Antibody Fv design against 8-oxo-dGTP diphosphatase

The target was 8-oxo-dGTP diphosphatase from Acidobacteriota.

Target sequence: MTTVAAGILRRNGEVLICRRAPGSSHAGKWEFPGGKVDGAETPAEALVRELDEELGIVASGLAEIDRYPFAYPGRVPILLVFFDVGSFSGEPENRVFGEIRWARPETFGQFDFLEGDAPLLLSHFGIRPPGMA

Starting Fv, with heavy chain (HC) and light chain (LC) each numbered sequentially: VH: DVQLQESGPSLVKPSQTLSLTCSVTGDSSTKDMWSWIRKFPGNRLEYMGYVLDDRDTYYNPSLKSRISITRDTSKNQYYLDLNSVTTEDTATYYCANSVSEYWGQGTLVTVSA VL: DIVLTQSPATLSVTPGNSVSLSCRASQSVFKLLHWYQQKSHESPRLLIKYTSELLSGIPSRFSGSGSGTDFTLSINSVETEDFGMYFCQQGLLNPFTFGGGTKLEIK

Folding the sequences together gives this model.
Amino acid sequence: MTTVAAGILRRNGEVLICRRAPGSSHAGKWEFPGGKVDGAETPAEALVRELDEELGIVASGLAEIDRYPFAYPGRVPILLVFFDVGSFSGEPENRVFGEIRWARPETFGQFDFLEGDAPLLLSHFGIRPPGMA
Amino acid sequence: DVQLQESGPSLVKPSQTLSLTCSVTGDSSTKDMWSWIRKFPGNRLEYMGYVLDDRDTYYNPSLKSRISITRDTSKNQYYLDLNSVTTEDTATYYCANSVSEYWGQGTLVTVSA
Amino acid sequence: DIVLTQSPATLSVTPGNSVSLSCRASQSVFKLLHWYQQKSHESPRLLIKYTSELLSGIPSRFSGSGSGTDFTLSINSVETEDFGMYFCQQGLLNPFTFGGGTKLEIK
Repeated sequence: MTTVAAGILRRNGEVLICRRAPGSSHAGKWEFPGGKVDGAETPAEALVRELDEELGIVASGLAEIDRYPFAYPGRVPILLVFFDVGSFSGEPENRVFGEIRWARPETFGQFDFLEGDAPLLLSHFGIRPPGMA
Repeated sequence: DVQLQESGPSLVKPSQTLSLTCSVTGDSSTKDMWSWIRKFPGNRLEYMGYVLDDRDTYYNPSLKSRISITRDTSKNQYYLDLNSVTTEDTATYYCANSVSEYWGQGTLVTVSA
Repeated sequence: DIVLTQSPATLSVTPGNSVSLSCRASQSVFKLLHWYQQKSHESPRLLIKYTSELLSGIPSRFSGSGSGTDFTLSINSVETEDFGMYFCQQGLLNPFTFGGGTKLEIK
């Protein structure tokens, strides 16, 4: 099963959220930064590597806060693994996303997140995804 | 350069709260992680937790709800409170920053009746 | 928690000889492994961060290598000022953890 690691980066009461680039799958949807676990990597290793590649930062002090399988319609399940990122060095620099933004968690309901993030948003941020009432 | 200095009592009775202060001086122009680390007799180091500049915290699960780390930005200080201490909490306590590049001198705290 | 095992516990060396200190992690810590020196009655001093990045002011006879689970601190031509305790620390996962230390002493 493909595993995807994603990070919750906090600064001044805000969380870094990223908008998927034009031309990518799910373009315009919002997500937490991260990516697929490759080879023999652990999810934590993958997240540190992906944050460096995507944002130019060195993350450390990761703590897993959630993991669950998710399947988009017609697709095989992926395992989503989310980490709180204790600290990071450097200033996030957008290298791959359409946009990156520091946002207060109480405003997350205003952003169109990937469907796979909905359980995390509800359980850890108290945000009910838009759509089905 | 950043300088850190611990202060507080050197003797605490069992069941009391251990309270320490870290005073920070010098040039600290970067966002930082303000940590407490302790060294037990026998040279074992334990990372206790940290507070960030925005007051977010992380605590070592081994300390559970006994630990609180806070900061006062107006005084350039941060604090450790460790509740319900026992003789097992006897250690030298250090404050440190970031990837623990700068450390205080350490303060020995003895827990005994 | 990630357990770091340092070996040997004590390493006796004649000044001028070279040594290597081992740190092994119970699971991968990527490159996020740091080395500290602590001399008697002093605070720990960061020598190397991120496996191999030597801090400013640390003598070039110190170097670090490794990745994943197996890491080495090397000291070429040990000097008398190098004697003391050496600790590794991982920075990948909270809680951060330290190794049990290696005591470097005069032979």

All structures and outcomes here are computed predictions, untested by experiment.

The first mutant was LC Ser28Asp/Phe30Gly, in CDR-L1. Ser28 had hydrogen-bonded to Glu45 on a target helix, while Phe30 had rested against Glu45 and Val48. The mutant was predicted to bind far more weakly than the starting design. Asp28 put a negative charge beside the glutamate, and Gly30 left that helix surface largely uncovered; either could have been responsible.

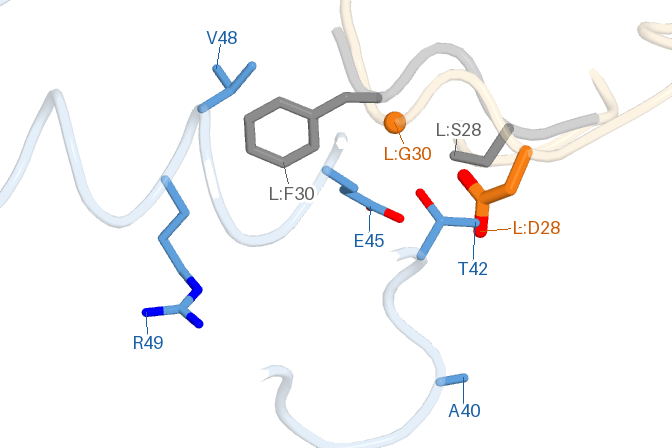
LC Ser28Asp/Phe30Gly near target Glu45, Val48 and Arg49, with old side chains gray, new ones orange and target residues blue. Each close-up shows one of several predicted models, with close polar atoms joined by dashes; the text follows the consensus of the predictions, so the two can differ.

HC Leu52Tyr changed a CDR-H2 residue that only grazed target Gly86. It was predicted to be neutral and was not kept. The ring brushed target Arg10, Gly86 and Phe88 without settling against them, so the extra bulk apparently added little.

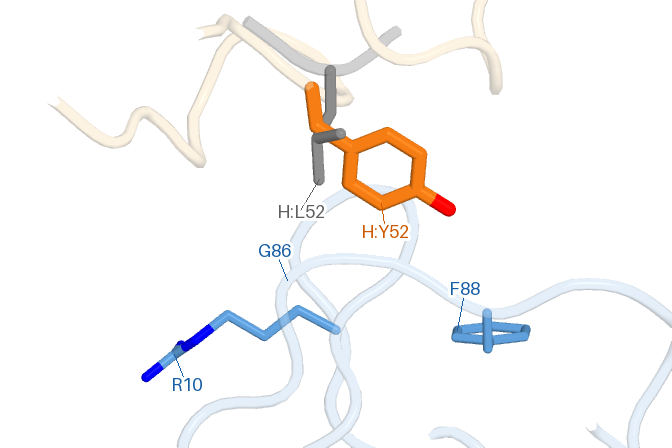
HC Leu52Tyr with target Arg10, Gly86 and Phe88.

LC Ser28Trp replaced the serine bonded to target Glu45. This mutant came out far behind in the prediction. It could not be placed reliably on the target, so no contacts explain the result, though an indole may simply be too large here.

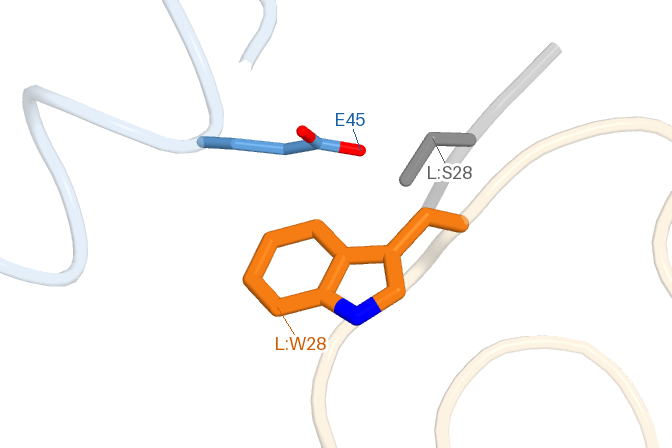
LC Ser28Trp with target Glu45.

HC Asp56Pro/LC Ser28Arg changed the same serine along with a CDR-H2 aspartate at the fringe of target Arg10. The pair was predicted to weaken binding greatly. Arg28 formed a salt bridge with Glu45, but HC Tyr50, HC Asp54 and LC Tyr50 lost contact with target Gly86, Asn12 and Val58, respectively. Either the long arginine or the rigid proline may have disturbed the fit.

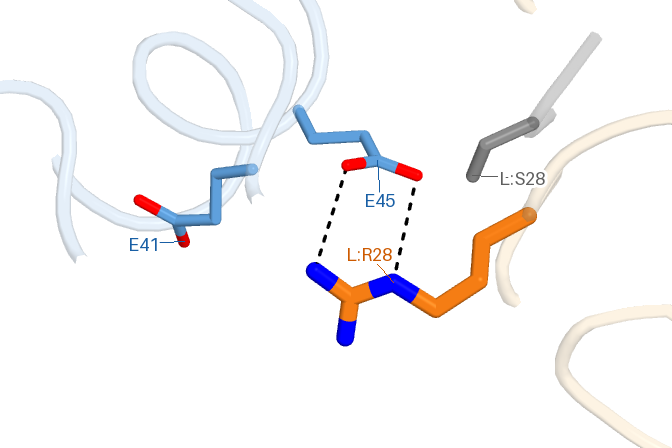
LC Ser28Arg with target Glu41 and Glu45.

HC Lys31Glu reversed a charge in CDR-H1, where the lysine lay just within reach of target Arg11 and Asn12. The mutation was predicted to be strongly deleterious. No dependable binding pose emerged, and the lysine's faint contacts did not explain why.

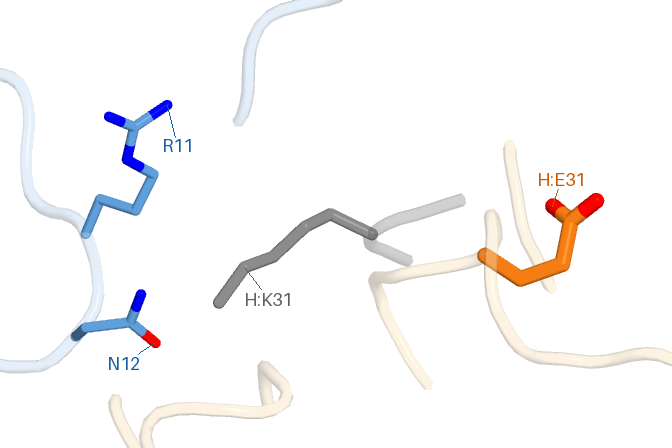
HC Lys31Glu, laid onto the earlier design's pose, with target Arg11 and Asn12.

LC Asn94Met altered CDR-L3, where the asparagine side chain had hydrogen-bonded to the backbone of target Gly61, and its main chain to that of Leu62. The mutant was predicted to bind more tightly and became the current lead. Met94 gave up the side-chain bond but kept the main-chain one and still lay against Gly61. Elsewhere, HC Met33 reached target Gly86, HC Asp54 met Gly13 and HC Asp56 formed a salt bridge with Arg10. A flexible nonpolar side chain probably suited this patch and let the heavy chain settle more closely.

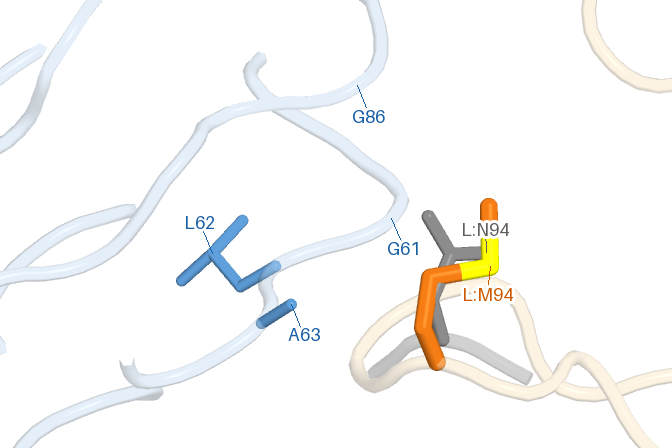
LC Asn94Met with target Gly61, Leu62, Ala63 and Gly86.

HC Asp56Val/LC Gly91Ala was made on that lead. Asp56 had paired with target Arg10 but also sat near Asp84, while Gly91 in CDR-L3 had made main-chain hydrogen bonds to target Ser60 and Gly61. The pair was predicted to be beneficial, and both mutations joined Met94 in the current lead. Val56 leaned against Arg10, and Ala91 kept the Gly61 bond, though not the one to Ser60. Relief of repulsion from Asp84 may have outweighed the lost salt bridge, or alanine may have steadied the loop; neither mutation was tested alone.

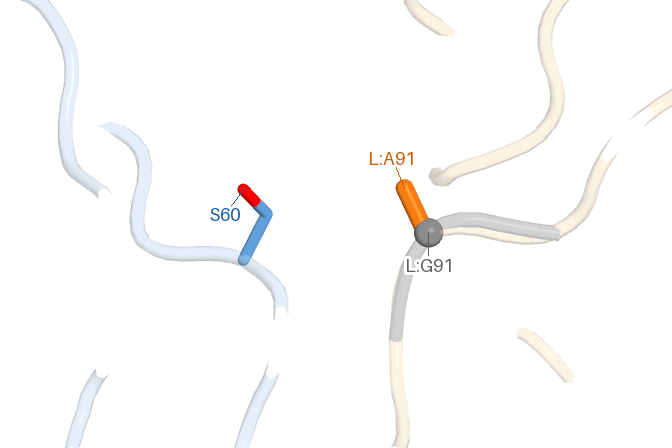
LC Gly91Ala with target Ser60.

HC Tyr58Asn replaced a CDR-H2 ring that rested on target Ala63. This was expected to be a much weaker binder than the current lead. Asn58 still touched Ala63 and added a hydrogen bond to target Asp84, but LC Met94 lost its nonpolar contact with Leu62. The ring probably supported the surrounding packing in a way that a small amide could not.

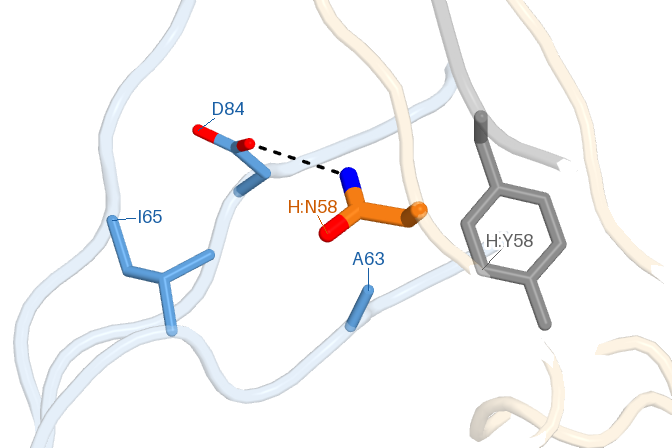
HC Tyr58Asn with target Ala63, Ile65 and Asp84.

In HC Lys31Asp/LC Met94Glu, the lysine had no lasting target contact, whereas the methionine by now lay across target Gly61, Leu62 and Ala63. The prediction put the mutant far behind. Asp31 made no regular contact either. Glu94 kept the main-chain bond but packed only against Gly61, and CDR-H2 lost contacts with target Arg10 and Gly13. A carboxylate on this nonpolar patch was a plausible cause.

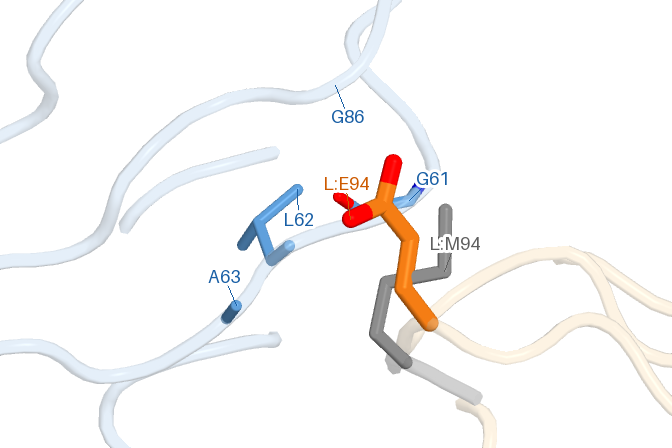
LC Met94Glu with target Gly61, Leu62, Ala63 and Gly86.

HC Val99His/LC Met94Glu paired the same methionine replacement with a change at a CDR-H3 valine that stood clear of the target. It too was predicted to bind much more weakly. His99 only skimmed target Ser60, and Glu94 again covered less than methionine had. The heavy chain exchanged contacts at target Arg10, Gly13 and Gly86 for contact with Asn12, suggesting a similar disturbance.

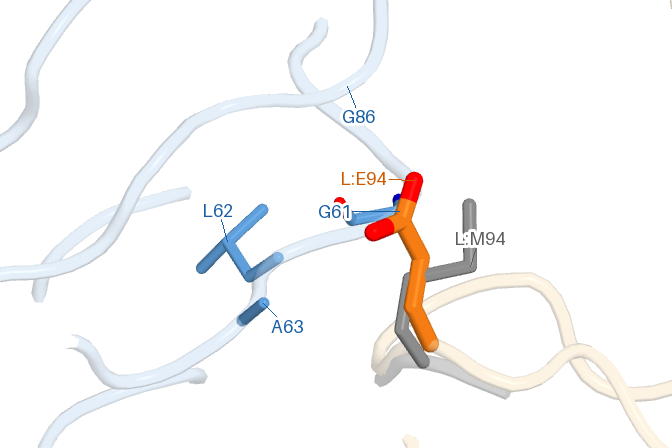
LC Met94Glu, here made alongside HC Val99His, with target Gly61, Leu62, Ala63 and Gly86.

HC Leu52Tyr/LC Met94Glu replaced that methionine together with Leu52, which in the current lead pressed against target Arg10. The combination was predicted to be highly deleterious. Tyr52 hydrogen-bonded to the Arg10 backbone, but the pose shifted and CDR-H2 lost contacts with target Gly13, Ala63 and Gly86. Because Leu52Tyr had been neutral in the starting design, the recurring Glu94 was the likelier cause, although it was never tested alone.

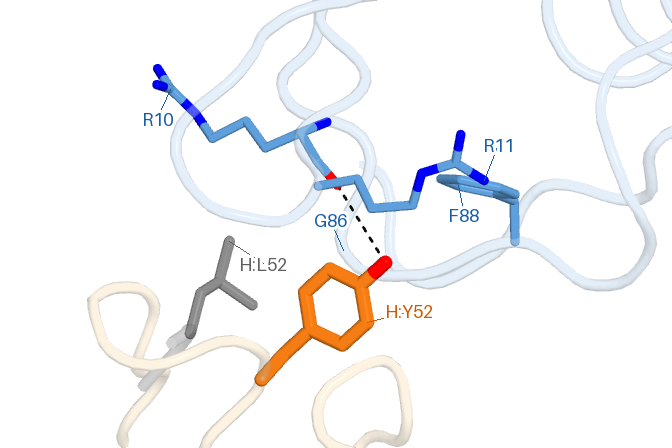
HC Leu52Tyr with target Arg10, Arg11, Gly86 and Phe88.

HC Asp32Glu/LC Ser28Asn lengthened a CDR-H1 residue with no regular target contact and replaced the serine bonded to target Glu45. The mutant was predicted to weaken binding. Glu32 stayed out of contact, Asn28 lost the hydrogen bond, and heavy-chain contacts with target Arg10, Gly86 and Ser87 loosened. Even an amide may fit less well than serine, though Glu32 could have contributed indirectly.

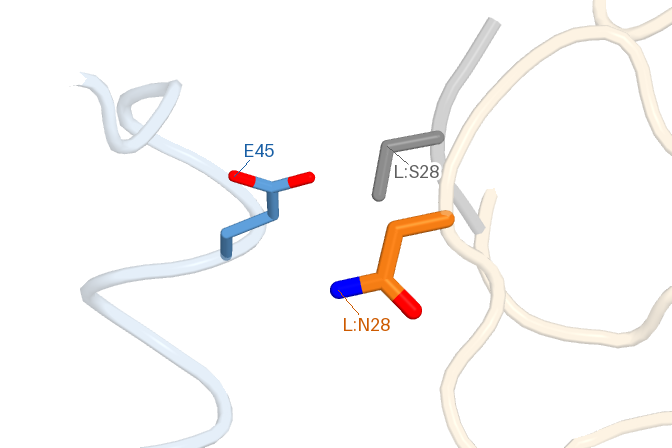
LC Ser28Asn with target Glu45.

HC Lys31Asp/Met33Thr changed the noncontacting lysine and a CDR-H1 methionine lying against target Gly86 and Ser87. The pair was predicted to be neutral, leaving the current lead unchanged. Thr33 hydrogen-bonded to the Gly86 backbone, perhaps compensating for the lost packing. Asp31 remained off the target, and its tolerance here suggested that negative charge alone did not explain the earlier Lys31Glu result.

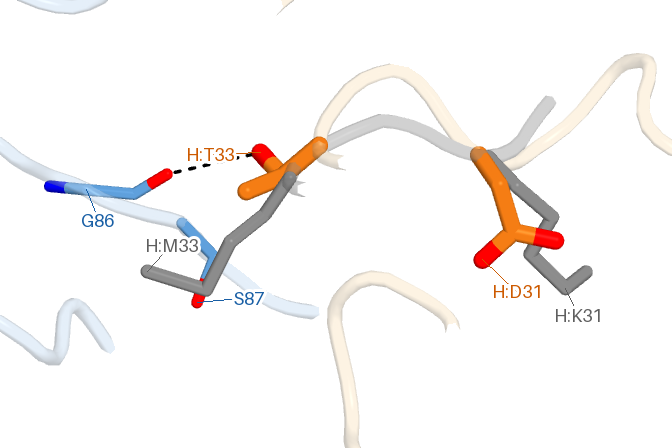
HC Lys31Asp/Met33Thr with target Gly86 and Ser87.

LC Leu32Ser shortened a CDR-L1 side chain that touched target Val48 and Ser60. This was expected to be a weaker binder. Serine held neither contact, probably because it was too short and polar to fill the space between the helix and the strand.

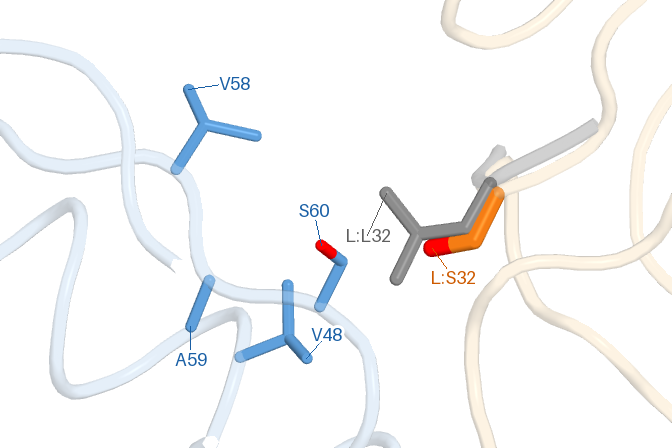
LC Leu32Ser with target Val48, Val58, Ala59 and Ser60.

The best design overall carried HC Asp56Val/LC Gly91Ala/LC Asn94Met. It was predicted to bind far more tightly than the starting Fv, with a confidently modelled interface.

Final sequence: VH: DVQLQESGPSLVKPSQTLSLTCSVTGDSSTKDMWSWIRKFPGNRLEYMGYVLDDRVTYYNPSLKSRISITRDTSKNQYYLDLNSVTTEDTATYYCANSVSEYWGQGTLVTVSA VL: DIVLTQSPATLSVTPGNSVSLSCRASQSVFKLLHWYQQKSHESPRLLIKYTSELLSGIPSRFSGSGSGTDFTLSINSVETEDFGMYFCQQALLMPFTFGGGTKLEIK

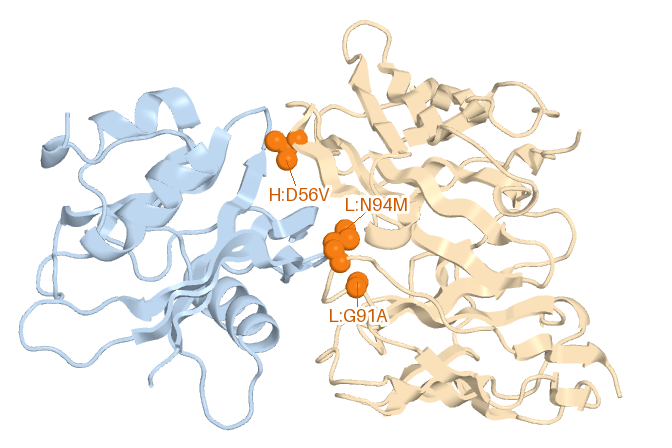
The final complex, with the target pale blue, the binder pale orange and side chains that differ from the start as orange spheres.

The predictions favored an interface centered on CDR-L3, with LC Ala91, Leu92 and Met94 making main-chain hydrogen bonds to target Gly61 and Leu62. Nonpolar side chains suited the surrounding surface: LC Met94 across target Gly61 to Ala63, LC Leu32 between Val48 and Ser60, and the HC Tyr58 ring on Ala63. Beside the target helix, the favored arrangement kept the small hydroxyl of LC Ser28 at Glu45 and the LC Phe30 ring against Val48, although the ring's contribution was not isolated. Near target Arg10, uncharged HC Leu52 and Val56 served well, while HC position 33 appeared to accept either packing or a hydrogen bond at Gly86.

The predictions argued against glutamate at LC position 94, larger or charged residues at LC position 28, small polar replacements for LC Leu32 or HC Tyr58, and, for unclear reasons, HC Lys31Glu. New hydrogen bonds and salt bridges did not rescue mutants that lost packing elsewhere in the interface.